The surface this binder covers is made mostly of loops, with a few strands alongside, and it mixes charged side chains with aromatic and aliphatic ones. It belongs to a 2'-5' RNA ligase family protein from Microbacteriaceae, and the sequence used may be just one domain.

Target sequence: MPRLVLVLPLTPLETGDRFAVEEWPLHITVLAPFDTDAAPDEIARVTAAALDGHAALTVIAGPDELFGRRHDIAVTVIDDNVALTSLHDRLVEALRPLATDPHEWAFAGPEFRAHVTVKRQARVQAGDEINLTQIALVDMAPRTSRSGRTVLATLNLLRLPGRLR

The starting design was an 82-residue minibinder with three helices: MKDFEKIEKAWLEVKKIVLKAIKEVKDKKLKKKLKRINRRIDDSIYEHEVDAIQPFEVLLKFLKSQIEYLKEILKDYYEKNS

Co-folded model of the target and the binder:
């Protein structure tokens, strides 16, 4: 039974890409990991429908904080952004019925705090403008295997000029 | 620190409840559901140890919600099957 996550990578990914956990490129998790019995193709189709041609997003990196169960994982929090929060809420609504447990914390809604993890070799800085052009569906390998992350699907956001503002 | 102790307490409580239930419940469908809940708790703890999925407060709320969920589904089982 796969455990899947939806992310907004800072640089577009390709289906089939694989990364060690520590080497996963910079991204913003937009829907945290959840268990599903649905096929990845179905998850991707429902995600695409919920996007409904969603425009690319621009967000601003904010201050650093410590996350993780021991407050020891450095992240850069993203400044409040209505479009990003709205996208998260859409994805929660669309994907909750496909999760094996709809009460999983991935679907917390108001508790969503967008961030980019600080990696050993890469990070964003406060004030950076971040352009988000893609959602990636990623398989999280079983806890016991540590085989890393696999990109199962990518969905492009529309790069239209901001004529709708 | 206080916040770490809250996580540890909630984690021990949820594991105690789910592991005991897995041993005791006879219904195959419910036992499978309990095993899935147990695995998901372990995955969530691991994910918050090796990656910055969400803030500490969200993990604590999750553990507490799983405790309540387990109590509800076990209450329904015992009322229905006792």
């Amino acid at each position: 039974m796969p455990r899947l996550v939806l992310v907004l990578p800072l640089t577009p990914l390709e289906t089939g890409d694989r990364f060690a956990v520590e080497e996963w490129p910079l991204h913003i998790t937009v829907l945290a990991p959840f268990d599903t019995d649905a096929a990845p193709d179905e998850i991707a189709r429902v995600t695409a429908a919920a996007l409904d041609g969603h425009a690319a997003l621009t967000v601003i990196a904010g201050p650093d904080e410590l996350f993780g169960r021991r407050h020891d994982i450095a992240v850069t929090v993203i400044d409040d952004n209505v479009a990003l929060t709205s996208l998260h809420d859409r994805l929660v609504e669309a994907l909750r019925p496909l999760a094996t447990d709809p009460h999983e914390w991935a679907f917390a809604g108001p508790e969503f705090r967008a961030h980019v993890t600080v990696k050993r070799q890469a990070r964003v800085q406060a004030g950076d403008e971040i352009n988000l052009t893609q959602i990636a569906l990623v398989d999280m390998a079983p806890r016991t295997s540590r085989s890393g992350r696999t990109v199962l699907a990518t969905l492009n956001l529309l790069r239209l000029p901001g004529r709708l503002r | 620190m206080k916040d770490f102790e809250k996580i540890e307490k909630a984690w021990l409580e949820v594991k105690k409840i789910v592991l005991k239930a897995i041993k005791e419940v006879k219904d195959k469908k419910l036992k499978k559901k309990l095993k899935r809940i147990n695995r998901r708790i372990d995955d969530s703890i691991y994910e918050h140890e090796v990656d910055a999925i969400q803030p500490f407060e969200v993990l604590l709320k999750f553990l507490k919600s799983q405790i309540e969920y387990l109590k509800e589904i076990l209450k329904d089982y015992y009322e229905k099957n006792s």

Each mutant was built on the current lead, meaning the best design up to that point, and compared with it. The structures and changes in binding were all computed, and none was checked by experiment.

The first mutant paired His48Phe, in the second helix, with Val58Ile, in the third, and no effect on affinity was expected. The binder's His48 had lain against the target's Arg69 and Trp105, with a backbone hydrogen bond to the arginine. Phenylalanine kept only the tryptophan contact, while Ile58 eased away from the target's Glu111. A new contact between the binder's Ile7 and the target's Arg69 may have helped offset these and other losses. Neither mutation was kept.

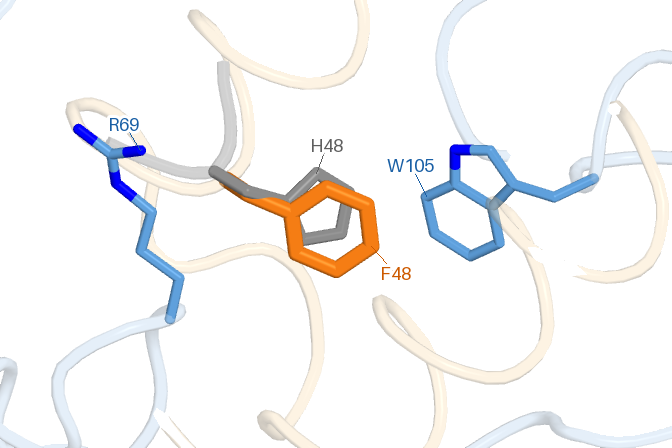
His48Phe beside the target's Arg69 and Trp105, with the old side chain in gray, the new one in orange and target residues in blue. Dashes in these pictures mark polar contacts in a single prediction; the text follows the consensus of the predictions, so the two can differ.

With Ser44Ala, in the second helix, predicted binding stayed put. The serine had made a hydrogen bond to the target's Trp105, and alanine, lacking the hydroxyl, found no lasting partner. That bond apparently contributed little, and the starting design remained the lead.

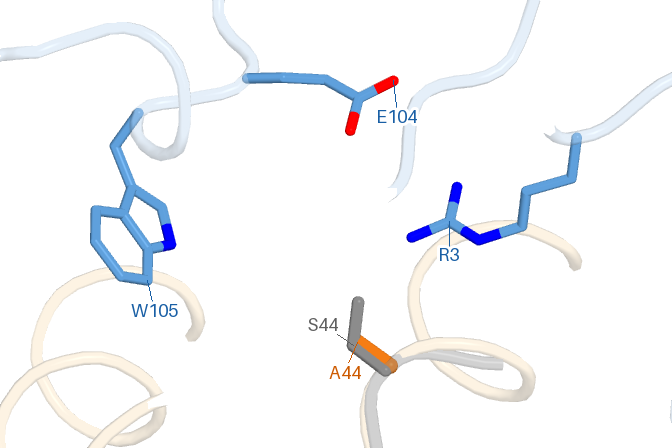
Ser44Ala with the target's Arg3, Glu104 and Trp105.

Carrying Arg40Gln, a helical turn earlier, the binder appeared in the model to hold the target just as tightly. Arginine had rested against the target's Asp101 and Glu104, forming a salt bridge with the former. Glutamine stayed by Glu104 and hydrogen-bonded to the target's Asp35, so a neutral polar group seemed an adequate substitute. The lead was unchanged.

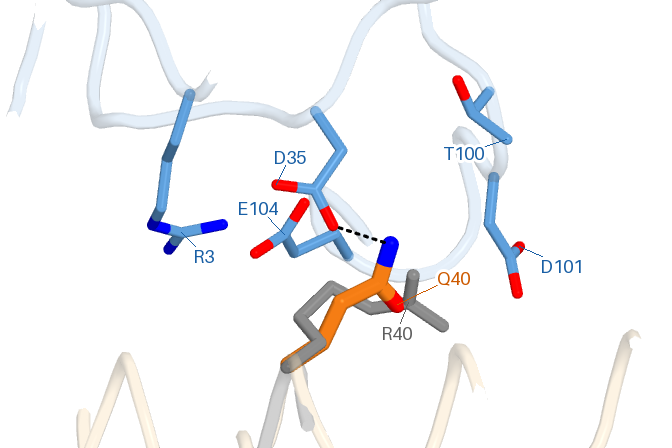
Arg40Gln among the target's Asp35, Asp101 and Glu104.

Asp51Lys modified the loop between the second and third helices, and predicted affinity fell. The aspartate had only grazed the target's Trp24, Ile73, Thr117 and Arg149. With lysine, the binder could not be placed reliably, so there were no new contacts to read. Putting a positive charge near Arg149 was a plausible cause, and the mutation was dropped.

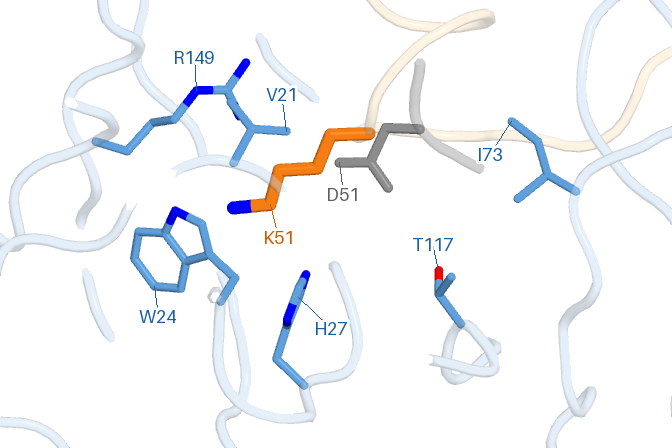
Asp51Lys near the target's Trp24, Ile73, Thr117 and Arg149.

For Glu49Val, at the end of the second helix, the predicted effect on affinity was detrimental. The glutamate had formed salt bridges with the target's Arg69 and Arg70. This mutant also lacked a dependable binding position, perhaps because valine offered no polar group to those arginines. Glutamate stayed.

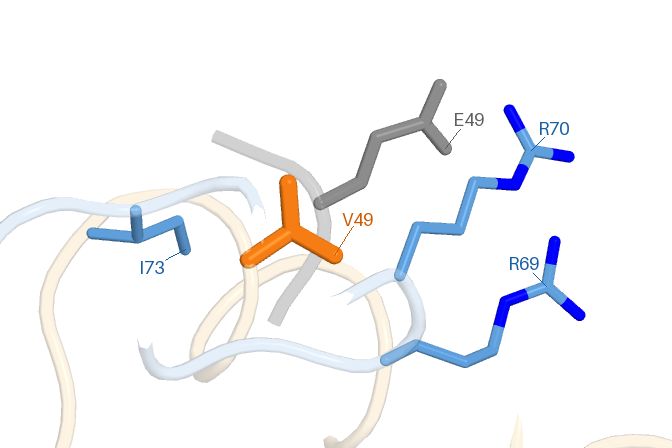
Glu49Val with the target's Arg69, Arg70 and Ile73.

Under Arg40Lys, computed binding held level. Lysine reproduced the arginine's contacts with the target's Asp101 and Glu104, including the salt bridge to Asp101. Either positive side chain seemed to suit this acidic patch, and the lead kept its arginine.

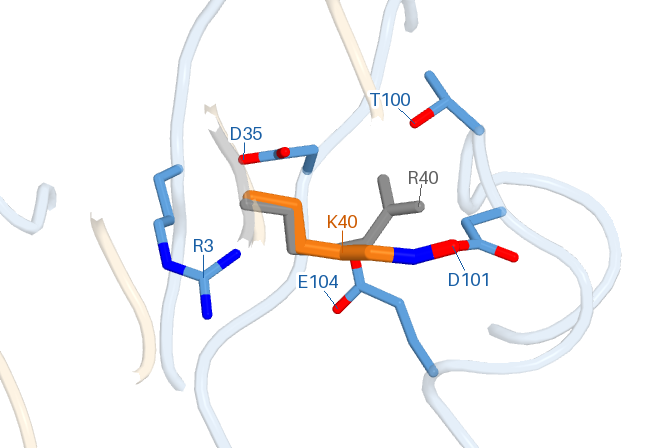
Arg40Lys facing the target's Asp101 and Glu104.

With Phe62His, in the third helix, the binder was predicted to grip the target more tightly. Both rings lay against the target's Trp105, and elsewhere the binder's Glu47 settled closer against the target's Arg3. A smaller, more polar ring may have suited a spot so near the target's Glu104, though the contacts did little to explain the gain. This mutant became the current lead.

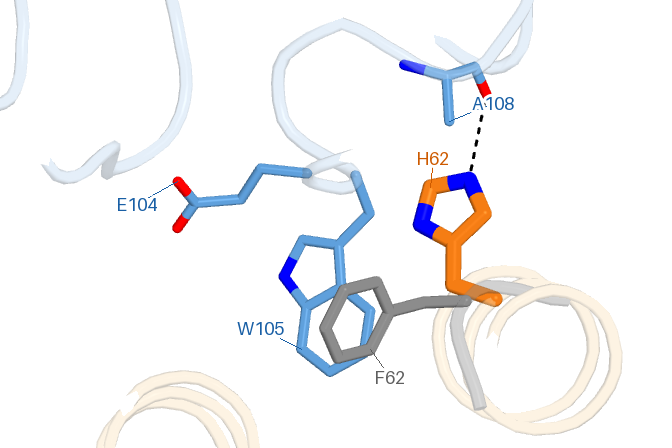
Phe62His alongside the target's Glu104, Trp105 and Ala108.

Next came Glu8Ala in the first helix together with Leu63His in the third, and modelled affinity dropped. Alanine gave up Glu8's salt bridge with the target's Arg69, while position 63 had no stable contact with the target before or after. The binder shifted, and its Asp42 lost a salt bridge to the target's Arg143. Replacing a greasy leucine might have disturbed the helices, but the two mutations could not be separated, and both were discarded.

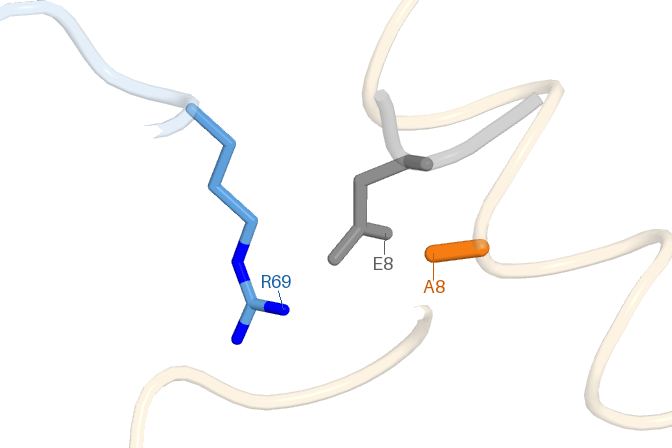
Glu8Ala and the target's Arg69.

Phe4Glu and Glu8Leu, both in the first helix, had no expected effect on affinity. In this lead Phe4 only brushed the target's Arg69 and Arg70, and glutamate there leaned on Arg70. Leu8 lost the salt bridge to Arg69, while the binder's Asp3 gained a hydrogen bond to the target's His71. The bridge from position 8 therefore looked dispensable, at least with these compensations. The lead stood.

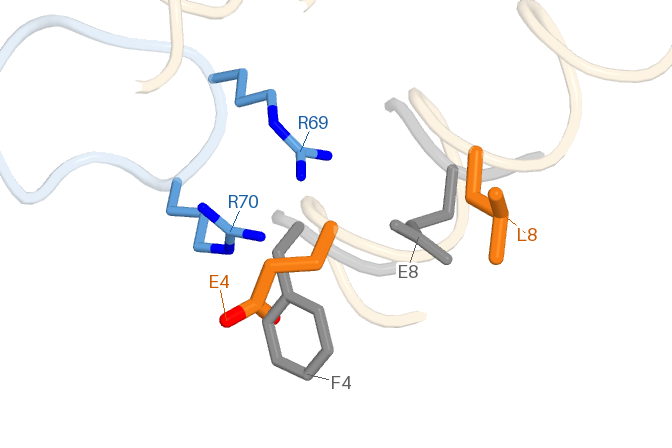
Phe4Glu and Glu8Leu next to the target's Arg69 and Arg70.

When Ser44Thr was combined with Gln54Gly, in the loop before the third helix, predicted binding went up. Both original residues had touched the target's Trp105. Threonine now just skimmed the target's Arg3, and glycine made a backbone-to-backbone hydrogen bond with the target's Gly68. Nearby, the binder's Ala52 and Phe56 gained contacts with the target's Thr117 and Arg69, respectively, although His62 left Trp105. Glycine's flexibility may have let the loop settle in, but neither mutation was tested alone. Both entered the current lead.

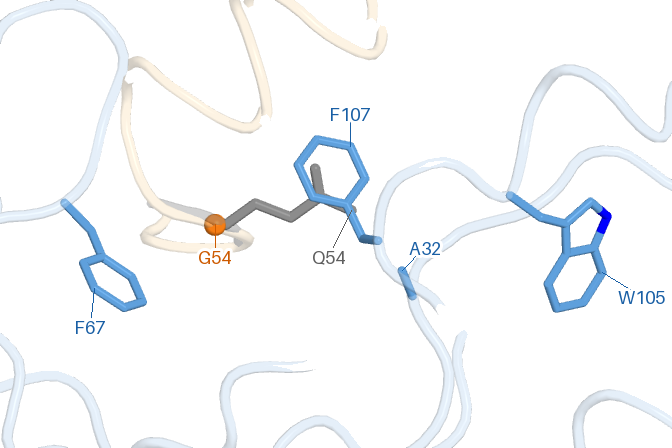
Gln54Gly amid the target's Ala32, Phe67, Trp105 and Phe107.

With Arg36Lys in the second helix and Gln66Met in the third, the modelled binder appeared to hold on less tightly. Lysine stayed against the target's Met1 and hydrogen-bonded to Thr100, but lost arginine's salt bridge to Asp37. Methionine could not replace glutamine's hydrogen bond to the backbone of the target's His103. Each of those bonds had lapsed in other mutants without a penalty, so neither loss was a full explanation. The pair was set aside.

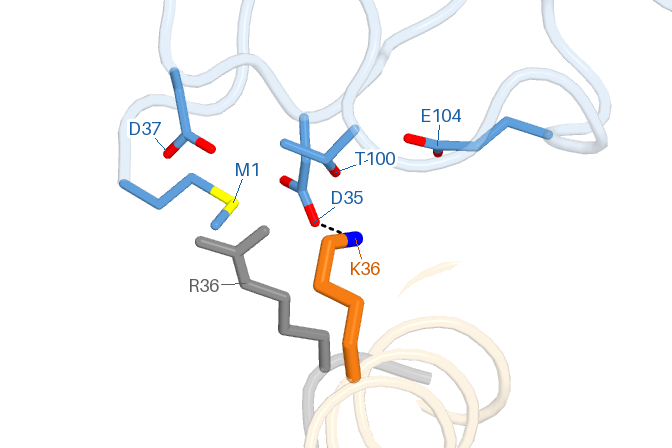
Arg36Lys with the target's Met1, Asp37 and Thr100.

The charge reversals Arg40Glu and Glu57Arg came next, and computed affinity fell sharply. Glu40 lost the salt bridge to the target's Asp101 and only grazed Arg3 and Glu104. In the third helix, Glu57 had lightly touched the target's His71, and arginine there formed a salt bridge with Glu111. Since neutral glutamine had been tolerated at position 40, repulsion from the acidic patch seemed likelier than the lost bridge alone, though Arg57 could have shared the blame. Neither was kept.

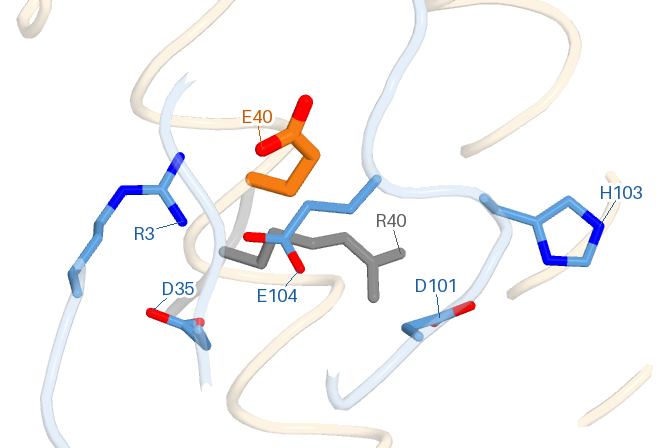
Arg40Glu near the target's Arg3, Asp101 and Glu104.

His48Phe was then tried by itself, with no effect expected on affinity. In this lead the histidine lay against the target's Phe107 and made its backbone hydrogen bond with Arg69. Phenylalanine kept the ring contact and lost the bond, while the binder's Ile53 traded the target's Pro33 for Phe107. Either ring seemed acceptable, and histidine stayed.

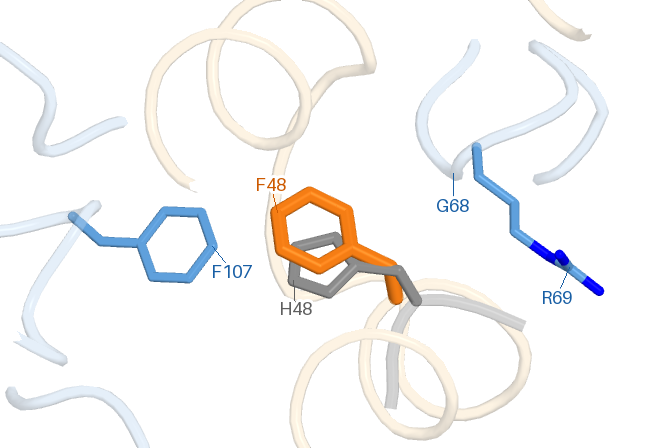
His48Phe with the target's Gly68, Arg69 and Phe107.

With Phe4Met and Phe56Tyr, predicted binding stayed where it was. Methionine took over phenylalanine's contact with the target's Arg70. At the start of the third helix, tyrosine remained against the target's His71 but no longer met Arg69. The swaps seemed to offer nothing new, and the lead was retained.

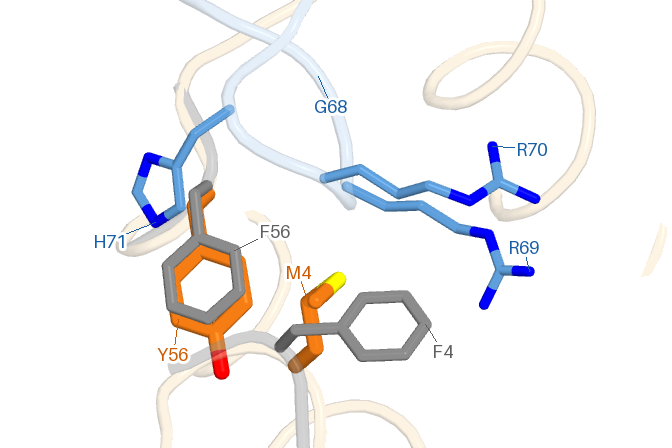
Phe56Tyr and Phe4Met along the target's Gly68, Arg69, Arg70 and His71.

Given Glu49Thr, the binder was predicted to bind more tightly. Glutamate's salt bridge with the target's Arg69 gave way to a hydrogen bond and close packing against the same residue. Threonine is shaped much like valine, which had fared worse on the starting design, but it carries a hydroxyl. That suggested the position needed a polar partner for the arginine, though not necessarily a charge. This became the current lead.

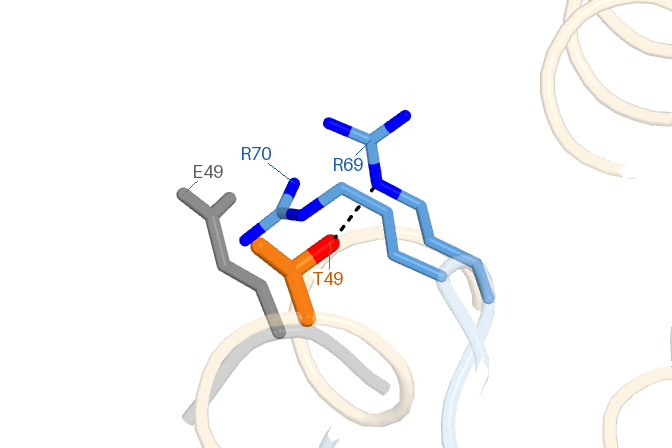
Glu49Thr beside the target's Arg69 and Arg70.

Asp42Pro altered the second helix, and predicted affinity fell a long way. The aspartate had rested against the target's Arg143 in a salt bridge, and the mutant had no trustworthy placement. Proline removed the charge and, having no backbone NH to donate, probably distorted the helix as well. It was rejected.

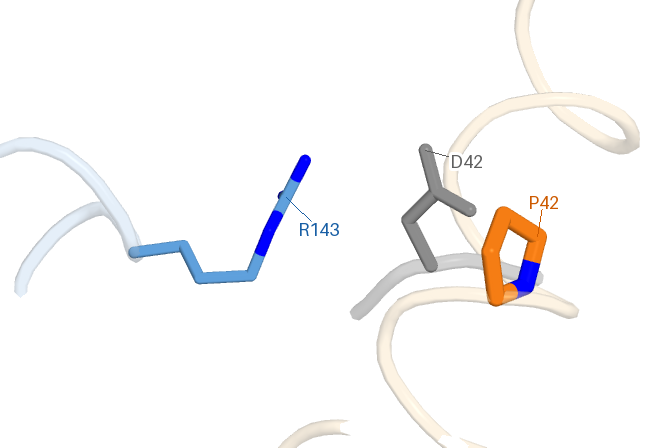
Asp42Pro, laid onto the earlier design's pose, with the target's Arg143.

For His48Phe paired with Gln66Tyr, the computed effect on affinity was strongly detrimental. Phe48 preserved histidine's contacts with the target's Arg69 and Trp105. Tyr66 lay against the target's His103 without glutamine's backbone hydrogen bond, and bonded to Asp101 instead, while the binder's Tyr69 lost its hold on that aspartate. His48Phe had been neutral on an earlier lead, which cast suspicion on the bulky new tyrosine without proving it responsible. Neither mutation was adopted.

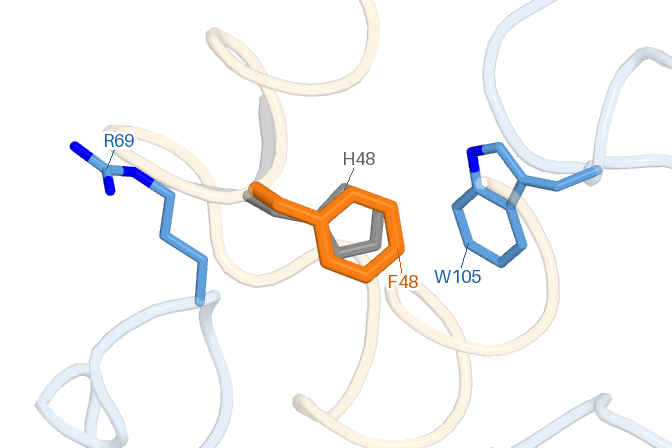
His48Phe with the target's Arg69 and Trp105.

The best design overall was thus the lead carrying Ser44Thr, Glu49Thr, Gln54Gly and Phe62His. It was predicted to bind far better than the starting design, with a confidently modelled interface.

Final sequence: MKDFEKIEKAWLEVKKIVLKAIKEVKDKKLKKKLKRINRRIDDTIYEHTVDAIGPFEVLLKHLKSQIEYLKEILKDYYEKNS

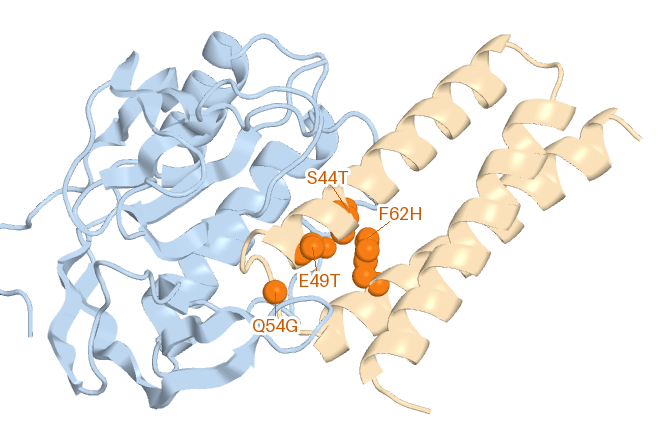
The whole final complex, with the target in pale blue, the binder in pale orange and the side chains that differ from the start as orange spheres.

For this target, the predictions favor a second helix that answers the surface's charges: the binder's Asp42 and Asp43 at the target's Arg143, Glu47 at Arg3, and Arg36 at Asp37. Binder position 40 can be positive or neutral and polar, while position 49 did best with a small hydroxyl side chain against the target's Arg69. In the following loop, they favor aspartate at 51 near the target's Arg149, and the binder's Ala52, Ile53 and Pro55 against the target's Ile73, Trp105 and Phe67, respectively. Glycine at 54, supported only in combination with Thr44, lets the backbone meet the target's Gly68.

Around the target's Trp105, the models favor rings at binder positions 48 and 62, with histidine preferred at 62. Gln66 and Tyr69 of the binder supply hydrogen bonds to the target's His103 and Asp101, and look worth preserving. The predictions argue against proline at 42, a purely hydrophobic residue such as valine at 49, and a positive charge at 51. With less certainty, because these came in pairs, they also disfavor an acid at 40, histidine at 63, and methionine or tyrosine at 66.